Q: The target is dihydrodipicolinate reductase from Rhodobacterales.

Target sequence: MKLSGFLKALAVGITLTVPAMAQQVGRITSEEVFRAYALNRLWLADGGQVEIFADGRLRADWGGRILNAQWQWDAQRQMMCREGDFDGAARPYECQIISLTETGMSISRFEGRGPTFRFVEAVE

Starting minibinder: MSREILRRYRLPVRDPEDPSRIYFLVVVETREGKEISLEYPGSPPEPPKLSISLMREIIRRVQSQ

A: All structures and binding effects described here are computational predictions, not laboratory measurements.

Q: What does Pro48Leu/Ile52Arg do to the starting binder?

A: It ranks better and becomes the baseline. In a loop, Leu48 packs against target Ala36, which proline only grazed. In the helix, Arg52 turns isoleucine's slight contact with target Glu121 into a salt bridge, despite lying near the target's positive Arg41. The pose shifts, bringing binder Val62 and Gln63 onto target Val25 but costing binder Leu50 its backbone hydrogen bond to Ala36. Either substitution could explain the gain.

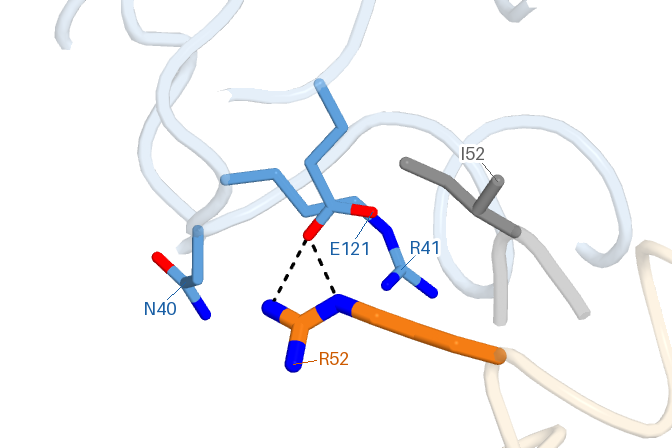
Ile52Arg near target Asn40, Arg41 and Glu121, with the old binder overlaid on the new pose, the old side chain gray, the new orange and target residues blue. The close-ups each come from a single predicted structure, whose polar contacts are dashed; a bond that most other predictions lack is treated as absent in the text.

Q: What about Leu25Asn/Leu50Asp?

A: This variant ranks far worse, with no reliable pose. In the baseline, Leu25 on the second strand brushes target Val33, and loop residue Leu50 rests on target Ala36. Polar replacements probably suit these nonpolar surfaces poorly, especially a charged aspartate.

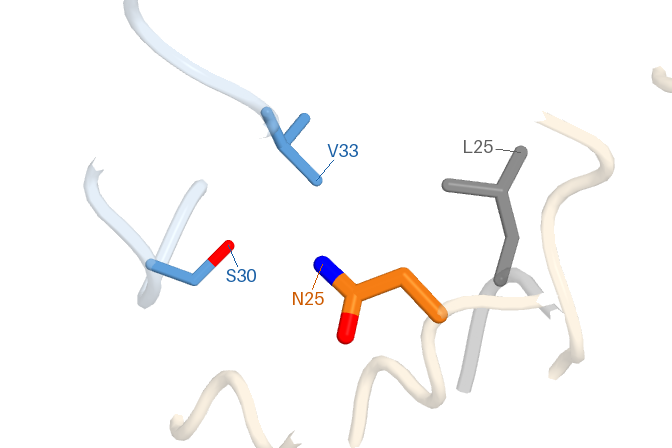
Leu25Asn beside target Ser30 and Val33, overlaid on the baseline pose.

Q: And Lys34Pro/Ile36Asp/Leu38Met, along the third strand?

A: The modelled interface deteriorates sharply, and the binder's placement becomes uncertain. This strand pairs backbone to backbone with the target, Lys34 with Arg27, and Ile36 with Arg27 and Thr29. Ile36 also packs against target Gly26 and Leu100, and Leu38 against Glu32 and Val33. Proline lacks a backbone hydrogen to donate, and aspartate puts charge on a hydrophobic patch, so either might undo the pairing.

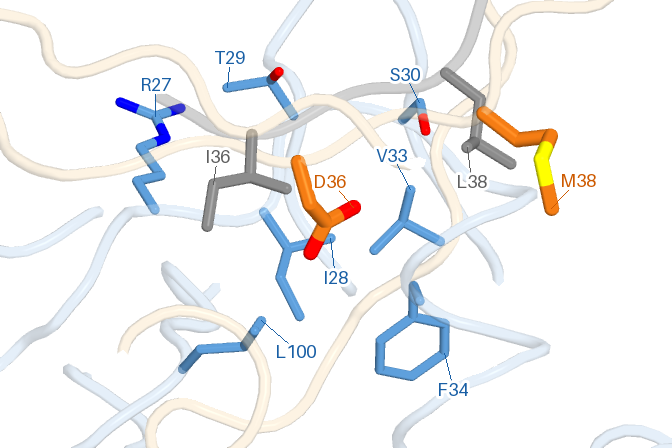
Ile36Asp/Leu38Met near target Arg27, Thr29, Val33 and Leu100, overlaid on the baseline pose.

Q: How does Pro45Asn/Leu50Met/Ile59Val fare?

A: It ranks far better, and all three substitutions carry forward. Flexible Met50 keeps leucine's contact with target Ala36, adds Tyr37, and hydrogen-bonds through its backbone to Arg41. In the helix, the smaller Val59 only skims target Val25 and Leu100, where isoleucine packed, while binder Met55 gains target Trp43. Position 45 makes no lasting contact either way. Met50 is a plausible contributor, though it is not isolated.

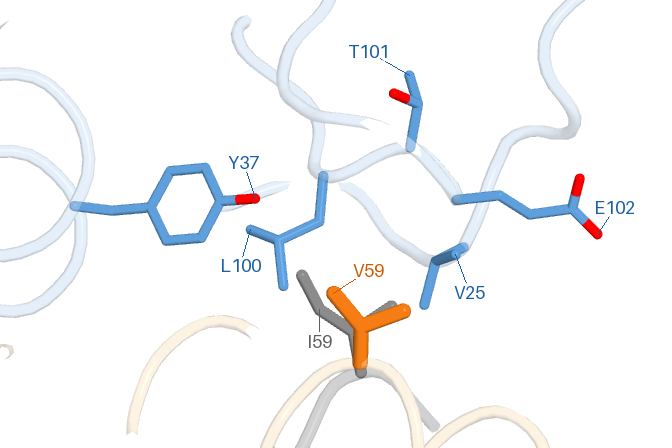
Ile59Val among target Val25, Tyr37, Leu100, Thr101 and Glu102.

Q: What happens with Leu25Arg/Glu35Arg/Leu48Arg?

A: The ranking is far worse, and no dependable complex emerges. The binder's Leu25 lay by target Val33, Glu35 against Thr29, and Leu48 against Ala36. Arginines bring bulk and charge to these small neighbours, and may be repelled by the target's own Arg27, Arg35 and Arg41.

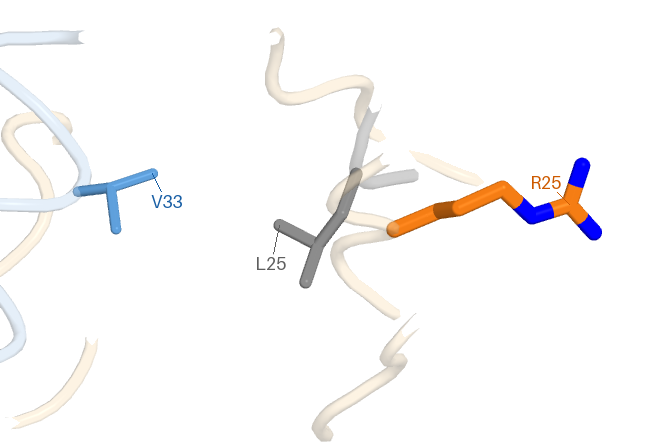
Leu25Arg beside target Val33, overlaid on the baseline pose.

Q: What of Phe24Tyr/Val28Ala, on the second strand?

A: The ranking is essentially unchanged, so the baseline stays. Neither position holds a steady contact with the target before or after, which may be why an added hydroxyl and a trimmed side chain matter little.

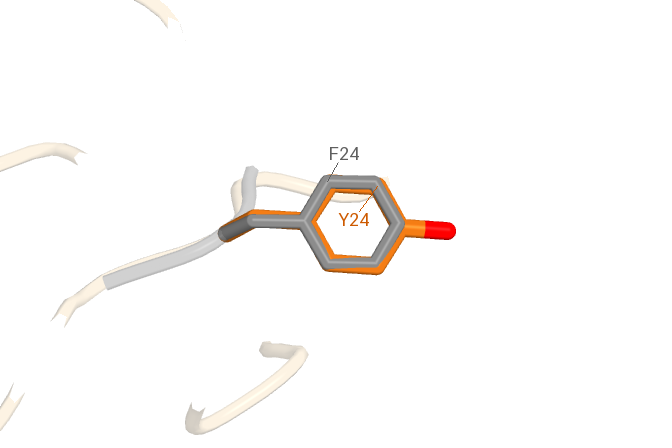
Phe24Tyr, with no target residue close enough to show.

Q: And Phe24Tyr/Leu54Ala?

A: The modelled interface improves, making this the baseline. Neither Tyr24 nor helix residue Ala54 steadily touches the target, nor did their predecessors. Elsewhere, binder Lys49 gains a hydrogen bond to the backbone of target Asn40 and packs on Arg41 despite their like charges, while Leu48 eases off target Ala36. Tyr24 brought no gain alongside Ala28, hinting at an indirect effect of Ala54, but the contacts do not establish the cause.

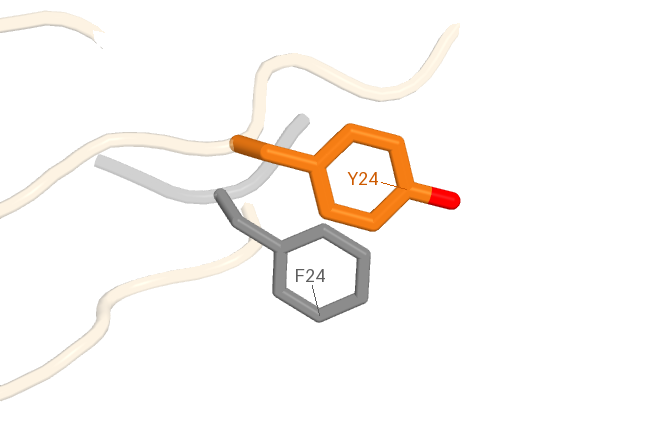
Phe24Tyr, with no target residue in drawing range.

Q: How does Ile36Tyr/Leu48Met compare?

A: It ranks far worse and lacks a credible pose. Leu48 only grazed target Ala36, whereas Ile36 sat against target Gly26 and Leu100 in the middle of the strand pairing. A tyrosine ring may be too large there to let the backbones meet.

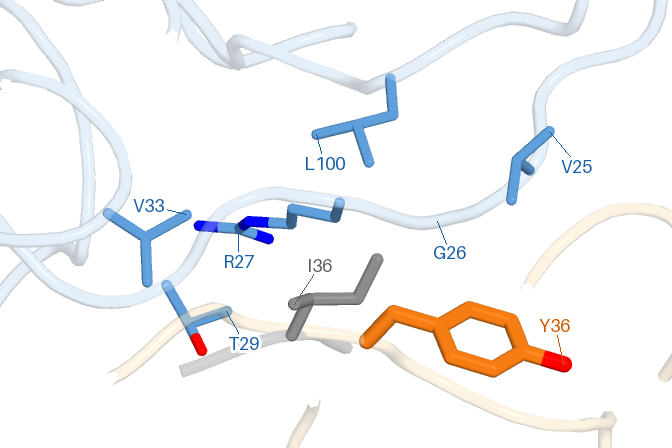
Ile36Tyr near target Gly26, Arg27, Thr29 and Leu100, overlaid on the baseline pose.

Q: What does Leu38Phe/Leu48Gln give?

A: It ranks about level and is not kept. Phe38 retains leucine's packing on target Glu32 and Val33 and reaches Ala36, but loses a backbone hydrogen bond to Ser30, perhaps an even trade. Gln48 skims Ala36 as leucine did, so that position appears to tolerate polarity.

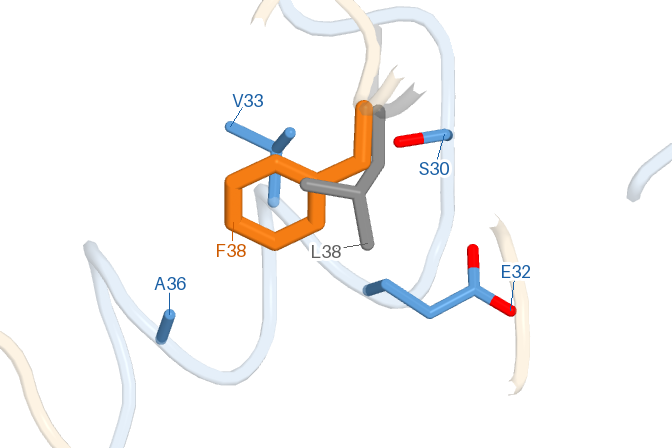
Leu38Phe with target Ser30, Glu32, Val33 and Ala36.

Q: And Leu38Phe/Pro44Val/Met55Leu?

A: Here the modelled interface deteriorates greatly. Phe38 makes the contacts it made in the previous variant, which points toward the other substitutions. In the loop, Val44 touches target Glu32 but gives up proline's packing on Glu31 and backbone hydrogen bond to Arg35. In the helix, Leu55 keeps target Tyr37 and Arg41 but loses Trp43, possibly because branched leucine lacks methionine's reach.

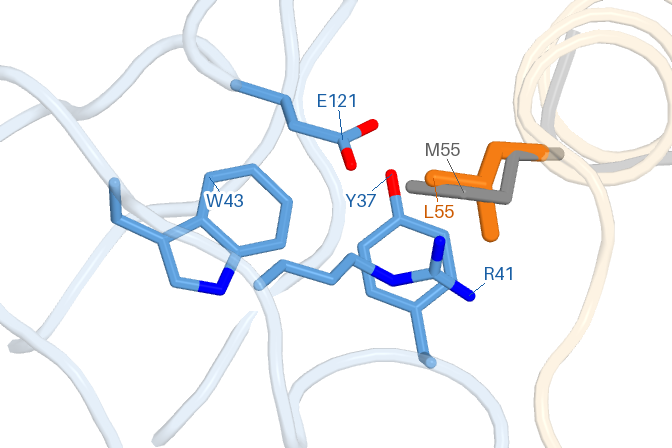
Met55Leu near target Tyr37, Arg41, Trp43 and Glu121.

Q: What about the loop substitutions Tyr40Trp/Met50Val?

A: They rank far worse. Position 40 has no steady target contact with either ring. Met50 packed on target Ala36 and Tyr37, with backbone hydrogen bonds to Ala36 and Arg41, whereas Val50 merely brushes Ala36 and Arg41. Neighbouring binder Lys49 also loses target Asn40 and Arg41, although Leu48 regains Ala36. Valine is probably too short to anchor this loop.

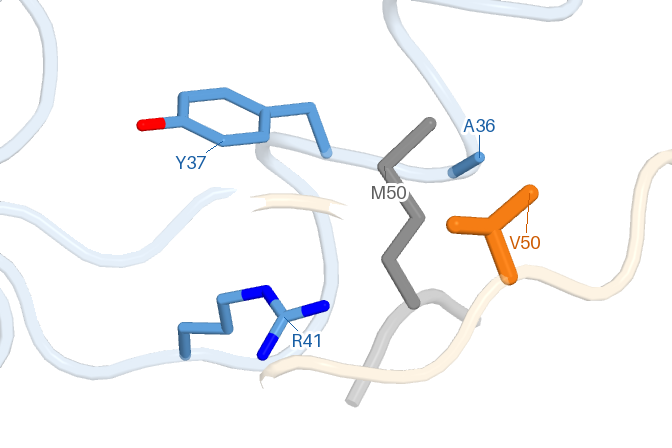
Met50Val beside target Ala36, Tyr37 and Arg41.

Q: How does Lys34Ala/Pro47Tyr do?

A: Far worse than the baseline, with no trustworthy pose. Binder Lys34 bonded to target Arg27 through its backbone, which alanine could also do, though it favors strands less. Pro47 packed on target Arg35 and may have stiffened the binder's loop. The contacts do not settle which loss matters.

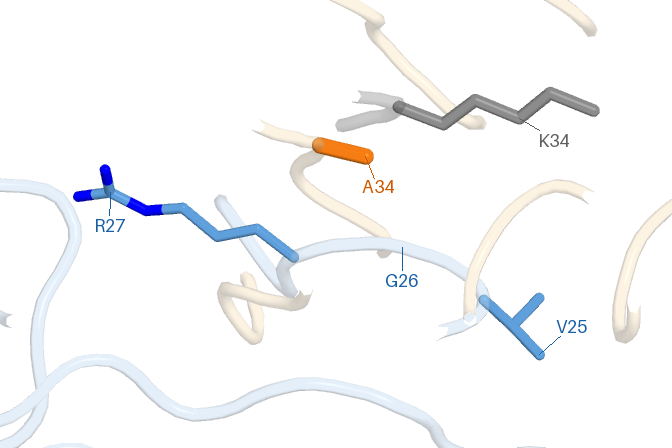
Lys34Ala near target Val25, Gly26 and Arg27, overlaid on the baseline pose.

Q: What comes of Pro44Asp/Leu48Ile?

A: The ranking holds roughly steady, and the baseline remains. Asp44 drops proline's contacts with target Glu31 and Arg35, while Ile48 grazes Ala36 like leucine. Those proline contacts therefore seem dispensable, which casts more suspicion on Met55Leu in the earlier variant.

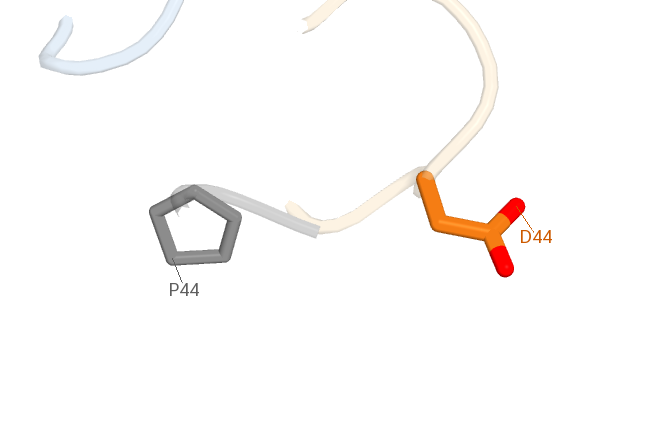
Pro44Asp, with the old binder overlaid on the new pose and no target residue close enough to show.

Q: And Glu35Phe/Leu38Glu/Leu48Ile?

A: This one ranks far worse, its pose unresolved. Ile48 was just tolerated, so the strand substitutions are likelier causes. Phe35 puts a bulky ring where glutamate lay against target Thr29. Glu38 replaces a leucine that packed on target Val33 and Glu32, plausibly losing hydrophobic contact while adding charge repulsion.

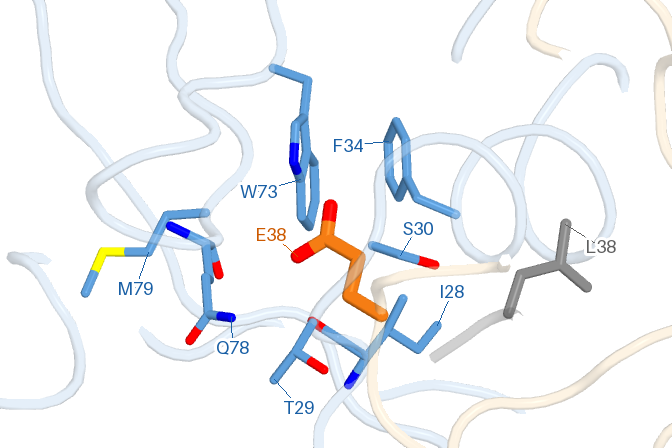
Leu38Glu near target Ile28, Thr29, Ser30 and Phe34, overlaid on the baseline pose.

Q: What does Pro44Arg/Asn45Trp change?

A: The ranking barely moves, and neither substitution is kept. Arg44 gives up target Glu31 and Arg35, while Trp45 packs on Glu32, where asparagine had no lasting contact. Position 44 accepts either charge, suggesting that this stretch of loop is peripheral.

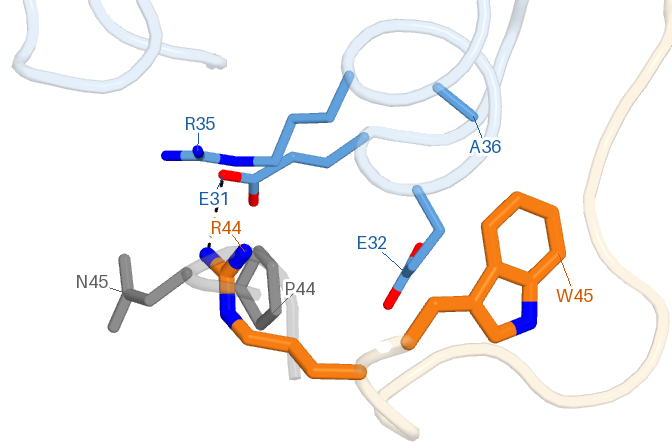
Pro44Arg/Asn45Trp near target Glu31, Glu32, Arg35 and Ala36, with the old binder overlaid on the new pose.

Q: How about Lys34Gly/Ile36Lys?

A: The modelled interface deteriorates severely, leaving no convincing placement. Glycine probably loosens the strand where it paired with target Arg27, and Lys36 brings charge to the spot isoleucine filled against Gly26 and Leu100. Aspartate, tyrosine and lysine at 36 all accompany steep drops, though always with other substitutions.

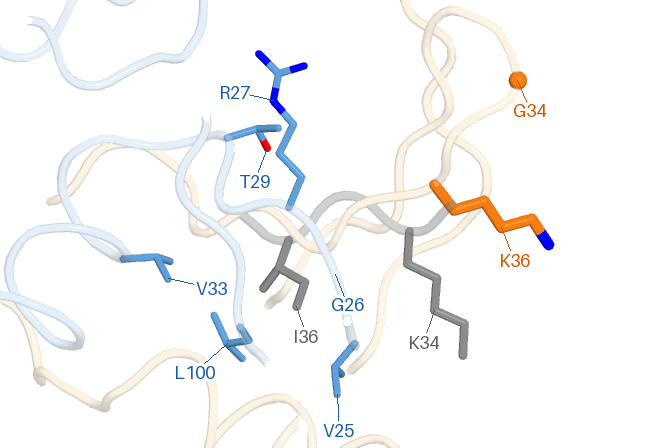
Lys34Gly/Ile36Lys near target Gly26, Arg27, Thr29 and Leu100, overlaid on the baseline pose.

Q: And Glu35Arg/Ser37Thr/Pro47Ala?

A: It ranks far worse, without a well-defined pose. In the baseline, Glu35 rests on target Thr29, Ser37 lightly touches Thr29, Ser30 and Val33, and Pro47 meets Arg35. Charge reversal, extra branching beside the paired strands or a looser loop could each be responsible.

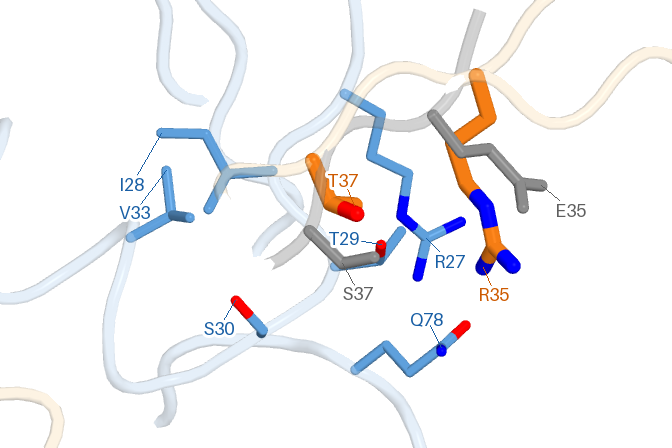
Glu35Arg/Ser37Thr near target Arg27, Thr29, Ser30 and Val33, overlaid on the baseline pose.

Q: What about Glu35Met/Ser37Ile/Pro41Ile?

A: The variant ranks far worse. Met35 packs on target Thr29 as glutamate did, Ile37 settles against Ser30 where serine made only light contact, and loop residue Ile41 loses proline's faint touch on Glu32. These modest changes do not explain so large a drop.

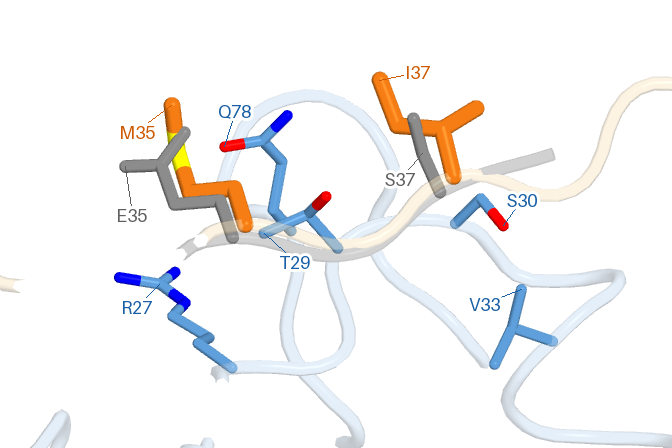
Glu35Met/Ser37Ile near target Arg27, Thr29, Ser30 and Val33.

Q: Which design is best overall?

A: The one carrying Phe24Tyr/Pro45Asn/Pro48Leu/Leu50Met/Ile52Arg/Leu54Ala/Ile59Val. It ranks far better than the start, and its interface is predicted with confidence.

Final sequence: MSREILRRYRLPVRDPEDPSRIYYLVVVETREGKEISLEYPGSPNEPLKMSRSAMREIVRRVQSQ

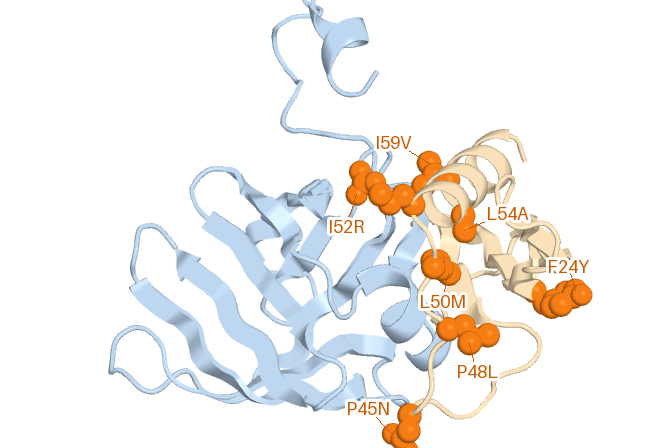
The whole final complex, with the target pale blue, the binder pale orange and side chains that differ from the start as orange spheres.

Q: What does this target want from a binder?

A: The predictions favor a strand at binder positions 34 to 38 that pairs with target Arg27 and Thr29. It carries a compact hydrophobic residue at 36, isoleucine here, against Gly26 and Leu100, and leucine or phenylalanine at 38 against Glu32 and Val33.

They also favor long, flexible, nonpolar side chains at 50 and 55, where methionines together cover target Ala36, Tyr37 and Trp43. Binder Lys49 bonds to the backbone of target Asn40, and a positive residue at 52 meets Glu121. At the helix end, binder Val62 and Gln63 lie on target Val25, with Gln63 also bonding to Glu102. Binder positions 44, 45 and 48 look more permissive.

The predictions disfavor charge or a large ring at 36, negative charge at 38, short side chains at 50 and probably leucine at 55. Binder Leu25, Lys34, Glu35, Ser37 and Pro47 are safest retained, since every variant replacing one ranks far worse. All these preferences are inferred from combined substitutions.